The target is an HTH domain protein from Halobacteria.

Target sequence: MSELTRETEREILEILIAESPLGVMEIAKTAERHPITVDQTCARLHEKGYIHSRGRGRYEVTENGVRQI

Starting nanobody, numbered sequentially along the chain: QVQLVESGGGLVQAGDSLRLSCAASGRTFGDVMSGWFRQALGKEREFVAVITLLVGLTYYTDSVKGRFTISRDNAKNTVYLQMNSLKPEDTAVYYCARIGPFARLRSVTPSDADYWGQGTQVTVSS

Folding the sequences together gives this model.
Amino acid sequence: MSELTRETEREILEILIAESPLGVMEIAKTAERHPITVDQTCARLHEKGYIHSRGRGRYEVTENGVRQI
Amino acid sequence: QVQLVESGGGLVQAGDSLRLSCAASGRTFGDVMSGWFRQALGKEREFVAVITLLVGLTYYTDSVKGRFTISRDNAKNTVYLQMNSLKPEDTAVYYCARIGPFARLRSVTPSDADYWGQGTQVTVSS
């Protein structure tokens, strides 16, 4: 996993720890990242069990996701 | 273990500015935010400002908004509180803290802190 990919994952986890639940557009604005990049990163974090859906398009961090920080 | 050391406190006059520093040493795993709290004589410790260490999101108690600015320099592992337009009501011991991962940015309380500094006195005379 590249340093940039890991950096984006950590940023999203930090944002969700601080502000969840949030959708991709809110996360992208906060992180100053492109929404497509954020959406792809959230899909990977979801697959890993680090975030989970809290309704349509909104995410919340899991206990396992907190441990990644 | 992490050690937090505040510096920059002192005696100033109303209207003056002061910059506090919080240097961290040691390892700070798991904490995603750092904050400043203050305790005036005879009062309980209260939240002042918080910053997320990676992205830099900030939040302030209402009484300091527009006057105080929290920032961080990750290369120096240091968090700052720039205090402008100081008032006598700002007189307190100021503490920095590392905030655990279960606190929300907009509702940080002293019980959310995992580590505390020793504090630095700020006294603002009229």

All structures and binding changes here are computed predictions, unconfirmed by measurement.

## Step 1: Binder positions 57 and 105

Q: Binder L57, in CDR2, rests on target T30. L105, in CDR3, lies against target A18 and E19, with a backbone hydrogen bond to A18. After L57->F + L105->F, how well does this binder bind?

A: Probably far less well, so the starting design remains the current lead. The variant cannot be placed reliably on the target. A rigid aromatic ring may be too bulky for one or both leucine sites.

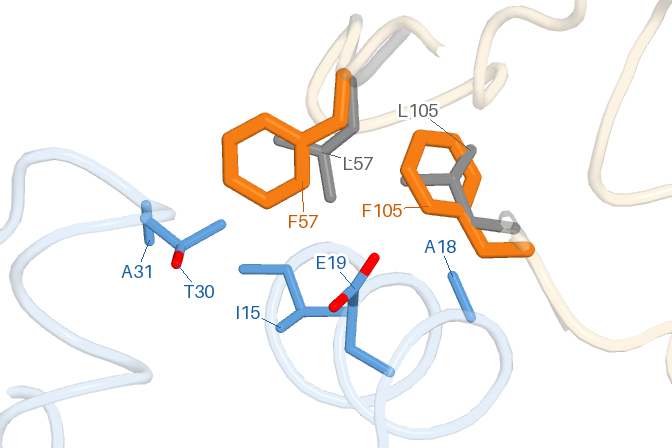
L57->F + L105->F overlaid on the earlier pose near target I15, A18, E19 and T30, with old side chains gray, new ones orange and target residues blue. Each close-up shows one of several predicted models, with close polar atoms joined by dashes; only those that persist from model to model count as bonds in the text.

## Step 2: Binder positions 102 and 104

Q: In CDR3, F102 leans on target E63 and V66, while R104 hydrogen-bonds to target S20, including its backbone. Does F102->R + R104->K confer improved recognition of the target?

A: Yes, predicted recognition improves, and this becomes the current lead. K104 bonds to target S20 and the backbone of target I17, while R102 holds no stable contact. Added positive charge may suit this acidic target, but neither edit can be credited alone.

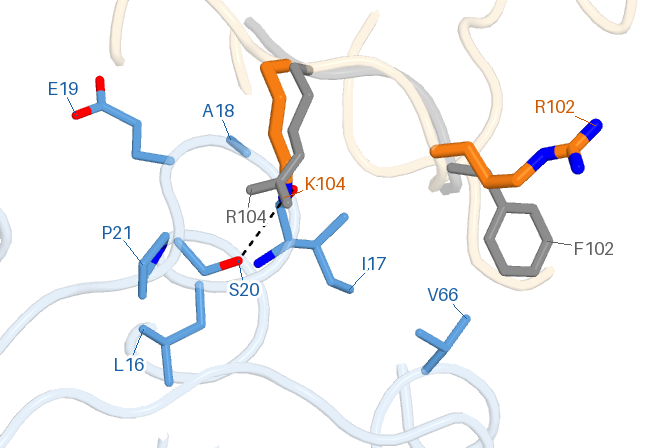
F102->R + R104->K near target I17, S20 and V66.

## Step 3: Binder positions 54 and 103

Q: In CDR2, L54 sits against target R10 and E14, and its backbone bonds to E14. A103, in CDR3, grazes target I17 and A18. How does L54->I + A103->T stack up against the current lead on binding?

A: Ahead of it in the prediction, so both edits carry forward. I54 keeps the old contacts and adds target E11 and I69, while T103 only brushes target I17. Binder P101 gains target I17, K104 shifts toward target A18 and the S20 backbone, and V32 loses target E14. Isoleucine's branched shape may fit this patch more fully, though T103 could also contribute.

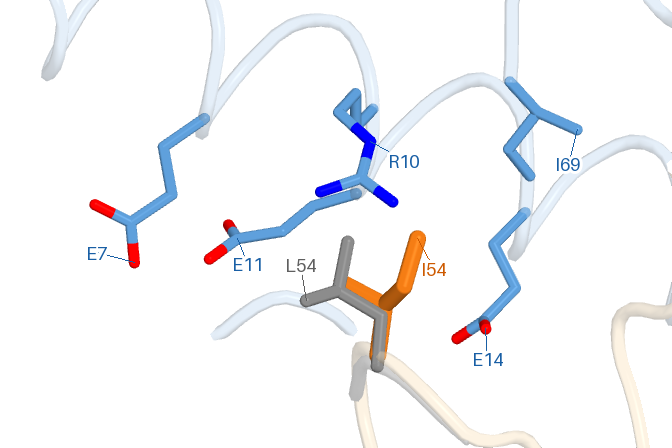
L54->I among target R10, E11, E14 and I69.

## Step 4: Binder positions 31 and 99

Q: Neither D31 in CDR1 nor I99 in CDR3 is in steady contact with the target. How does D31->R + I99->L fare against the current lead?

A: It is predicted to fare better and takes over as the current lead. The new residues also stay off the target. Binder V32 regains target E14 and M33 meets target A18, while P101 loses target I17 and K104 loses A18. The effect seems indirect, perhaps through loop shape or a more favorable charge.

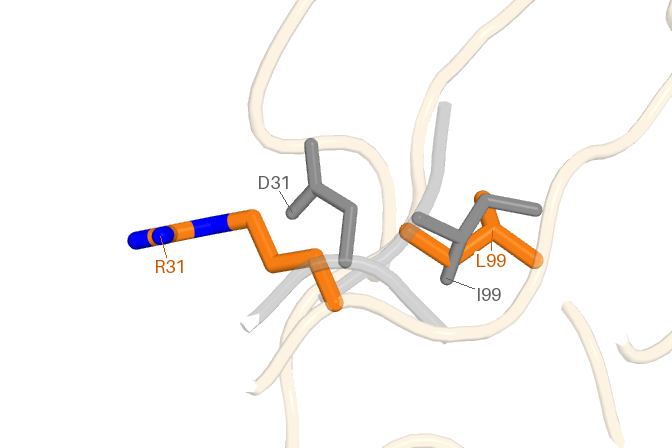
D31->R + I99->L, with no target residue close enough to be drawn.

## Step 5: Binder positions 53 and 106

Q: The backbone of L53, in CDR2, hydrogen-bonds to target E14. R106, in CDR3, forms a salt bridge with target E19. After L53->P + R106->T, how well does this binder bind?

A: Probably much less well, and the current lead stays. No dependable binding pose emerges. Proline lacks the backbone NH that can bond to a glutamate, and threonine cannot form a salt bridge, so either edit could be responsible.

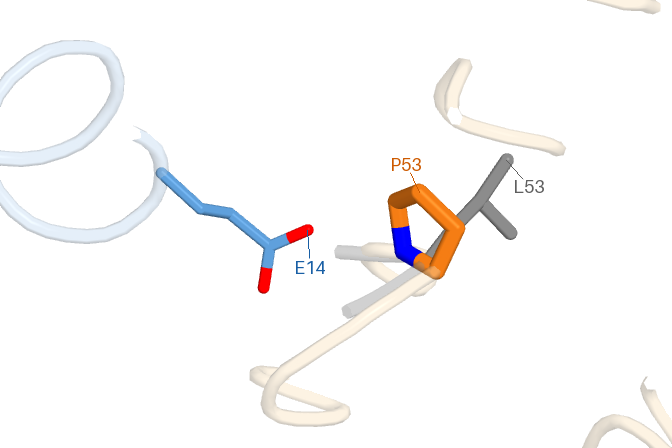
L53->P beside target E14.

## Step 6: Binder positions 56 and 103

Q: G56, in CDR2, just reaches target E14, and T103 skims target I17 and A18. Does G56->M + T103->N confer improved recognition of the target?

A: No, predicted recognition worsens sharply, and neither edit is kept. Both new residues make the same faint contacts. Binder L57 gains target I15 and M33 loses target A18, which hardly explains the drop. The loops may depend on glycine's flexibility or threonine's branching.

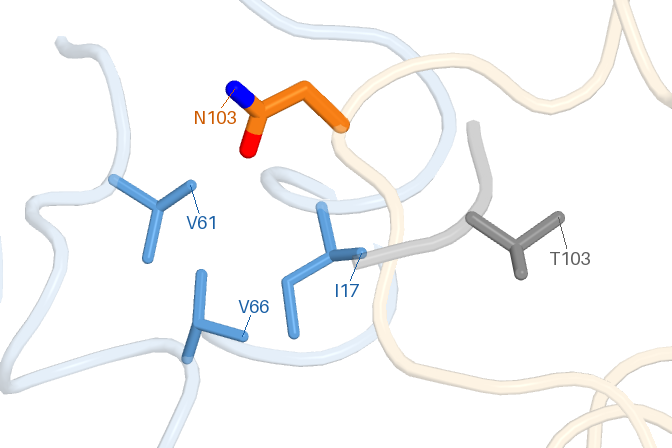
T103->N near target I17, V61 and V66, with the old binder overlaid on the new pose.

## Step 7: Binder positions 29 and 52

Q: F29, in CDR1, lightly touches target I69. T52, in CDR2, presses against target E14 and hydrogen-bonds to it. How does F29->L + T52->N stack up against the current lead on binding?

A: Far behind it in the prediction, so both edits are dropped. The model finds no convincing arrangement for the pair of proteins. Asparagine may misplace the bond to target E14, or the smaller leucine may leave CDR1 poorly supported.

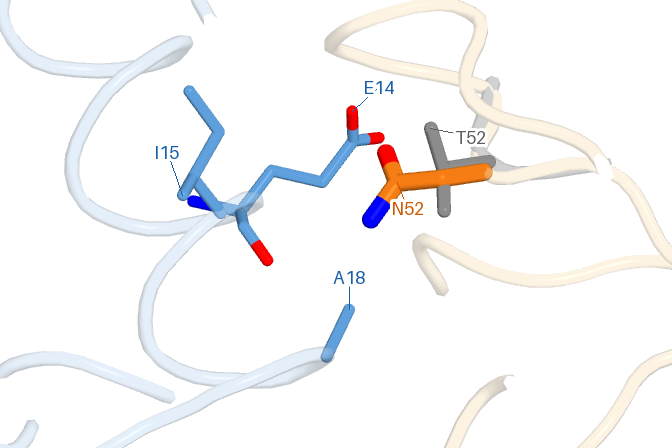
T52->N overlaid on the earlier pose near target E14, I15 and A18.

## Step 8: Binder positions 54 and 104

Q: I54 nestles among target R10, E11, E14 and I69, with a backbone bond to E14. K104 hydrogen-bonds to target S20. How does I54->K + K104->Y fare against the current lead?

A: It is predicted to fare far worse, and the current lead stands. Its position on the target becomes uncertain. Lysine puts a positive charge near target R10, and tyrosine may be too bulky beside target S20. Either could disturb the fit.

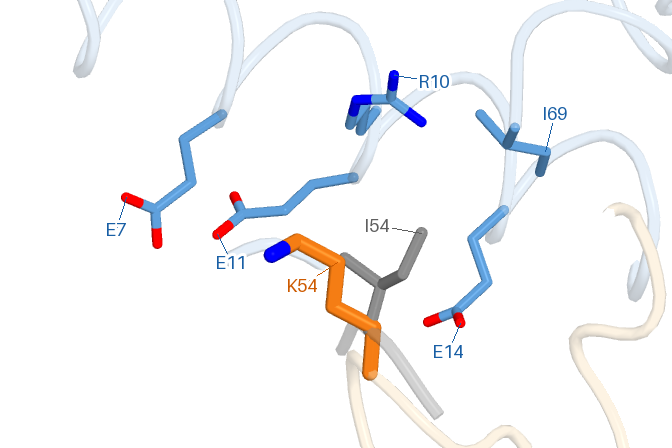
I54->K near target R10, E11, E14 and I69.

## Step 9: Binder positions 57 and 106

Q: L57 lies on target T30, and R106 pairs with target E19. After L57->F + R106->H, how well does this binder bind?

A: Probably far less well, so nothing carries forward. No trustworthy pose is found, as with F57 in step 1. Histidine is also shorter than arginine and mostly uncharged, making it a poor partner for target E19. Both edits are plausible causes.

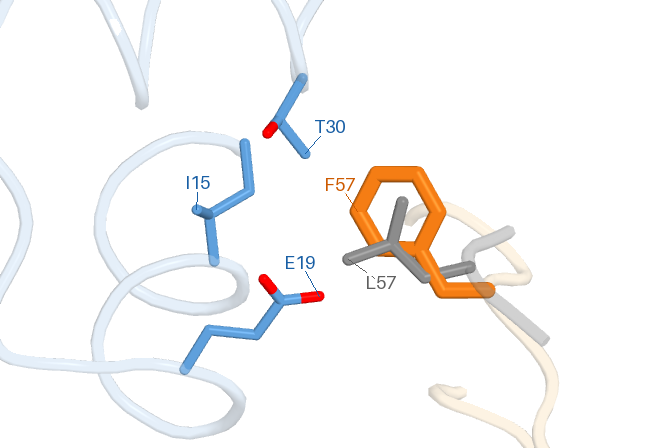
L57->F near target I15, E19 and T30.

## Step 10: Binder positions 54 and 101

Q: I54 contacts target R10, E11, E14 and I69, while P101, in CDR3, rests against target V66. Does I54->V + P101->K confer improved recognition of the target?

A: No, predicted recognition is much poorer, and the current lead holds. V54 keeps target E11 and E14 but loses R10 and I69. K101 still meets target V66, and binder V32 loses target E14. Valine may be too short, and removing proline may loosen CDR3.

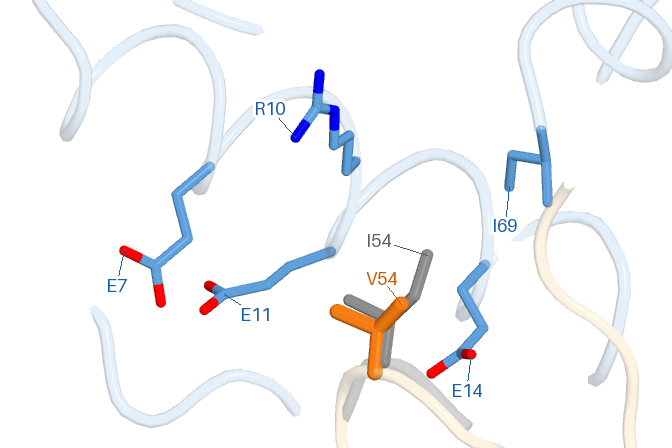
I54->V among target R10, E11, E14 and I69.

## Step 11: Binder positions 56 and 102

Q: G56 grazes target E14, and R102 now brushes target E63. How does G56->T + R102->D stack up against the current lead on binding?

A: Behind it in the prediction, so the edits are set aside. Neither new residue keeps a stable target contact. Aspartate may be repelled by target E63, and replacing glycine may strain CDR2.

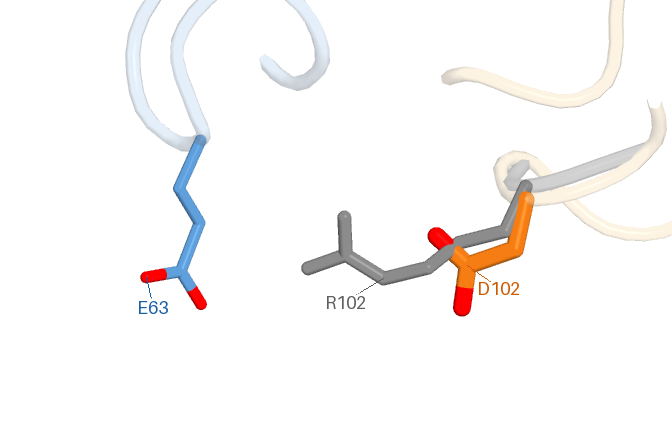
R102->D near target E63.

## Step 12: Binder positions 30 and 103

Q: Binder G30, in CDR1, skims target V66 and I69, and T103 skims target I17 and A18. How does G30->E + T103->S fare against the current lead?

A: It is predicted to fare much worse and is discarded. E30 gains a salt bridge with target R10, S103 keeps its light contacts, and binder M33 loses target A18. These contacts do not account for the decline. Altered loop shape or added negative charge may outweigh the new bridge.

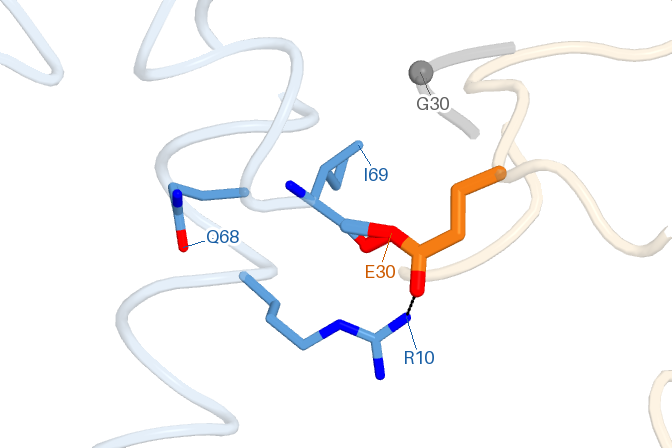
G30->E near target R10, Q68 and I69, with the old binder overlaid on the new pose.

## Step 13: Binder positions 54 and 106

Q: I54 spans target R10, E11, E14 and I69, and R106 makes its salt bridge to target E19. After I54->V + R106->Q, how well does this binder bind?

A: Probably far less well, leaving the current lead in place. V54 retains target R10 this time but again misses I69, and neutral Q106 has no lasting contact. The lost charge pair and the shorter side chain at 54 may both matter.

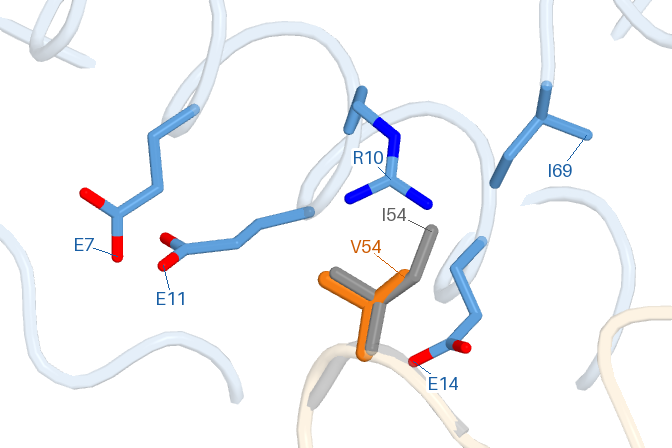
I54->V beside target R10, E11, E14 and I69.

## Step 14: Binder positions 32 and 57

Q: V32, in CDR1, sits against target E14 and I69, and L57 against target T30. Does V32->H + L57->I confer improved recognition of the target?

A: No, predicted recognition worsens, so the current lead is unchanged. H32 keeps the same partners, and I57 adds target I15 to T30. The contacts offer no clear explanation, though polar histidine may suit the surface of target I69 less well than valine.

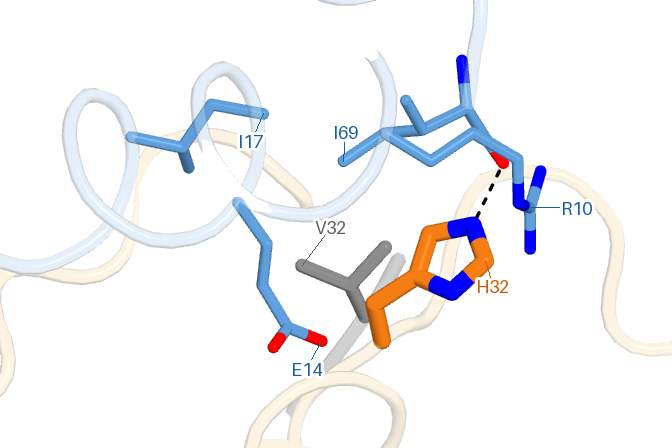
V32->H near target R10, E14, I17 and I69.

## Step 15: Binder positions 54 and 102

Q: I54 fits against target R10, E11, E14 and I69, while R102 only just reaches target E63. How does I54->T + R102->Y stack up against the current lead on binding?

A: Far behind it in the prediction, and neither edit is retained. T54 adds a hydrogen bond to target E14 but loses its close packing against E14 and I69. Y102 settles on target V66. The new contacts may not repay the loss of hydrophobic bulk at 54 or positive charge at 102.

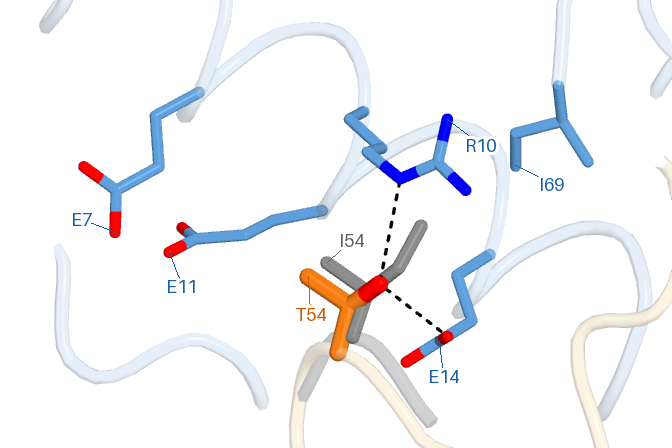
I54->T among target R10, E11, E14 and I69.

## Step 16: Binder positions 33 and 112

Q: M33, in CDR1, leans on target A18, and D112, in CDR3, has no steady target contact. How does M33->L + D112->T fare against the current lead?

A: It is predicted to fare better and becomes the current lead. L33 only grazes target A18, and T112 stays off the target, so their own contacts do not explain the gain. Removing a negative charge may help. In this model, binder R102 also forms a salt bridge with target E63, touches V66 and bonds to the V61 backbone.

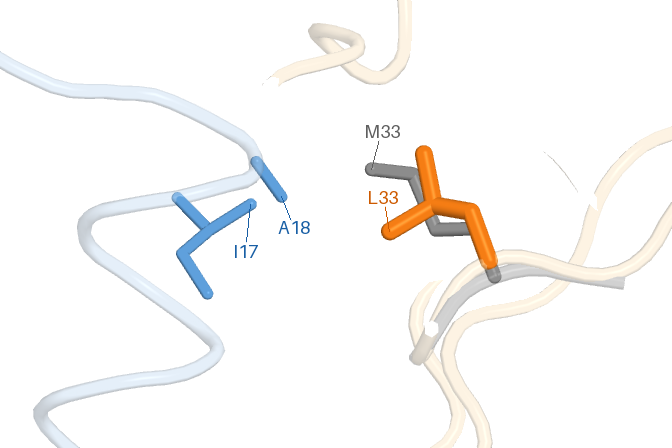
M33->L near target I17 and A18.

## What this target wants

The best design comes from step 16 and is predicted to bind far better than the start. It carries D31->R + M33->L + L54->I + I99->L + F102->R + A103->T + R104->K + D112->T.

Final sequence: QVQLVESGGGLVQAGDSLRLSCAASGRTFGRVLSGWFRQALGKEREFVAVITLIVGLTYYTDSVKGRFTISRDNAKNTVYLQMNSLKPEDTAVYYCARLGPRTKLRSVTPSTADYWGQGTQVTVSS

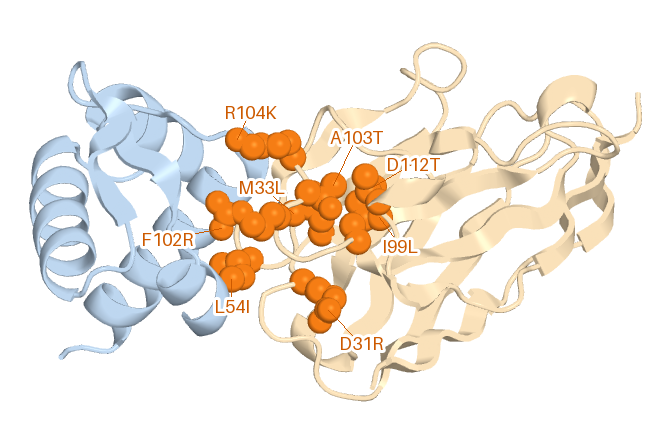
The final complex, with the target pale blue, the binder pale orange and side chains that differ from the start as orange spheres.

Every step pairs two edits, so single-position preferences are inferences. The predictions favor a CDR2 that grips the helical target residue E14 through binder T52 and the backbones of residues 53 to 55. Isoleucine is preferred at 54, where it reaches target R10, E11 and I69. Modest hydrophobic side chains complete the patch: V32 on target E14 and I69, V55 on target E11 and I15, and L57 on target T30.

In CDR3, the predictions favor R106 paired with target E19, R102 near target E63 and K104 by target S20. L105 holds target A18 through packing and a backbone bond. Binder G30, G56, P101 and T103 are worth keeping, possibly for loop shape.

The predictions disfavor variants with proline at binder position 53, a smaller or charged residue at 54, phenylalanine at 57 or loss of arginine at 106. Added acidic residues also look unfavorable, even when one forms a salt bridge.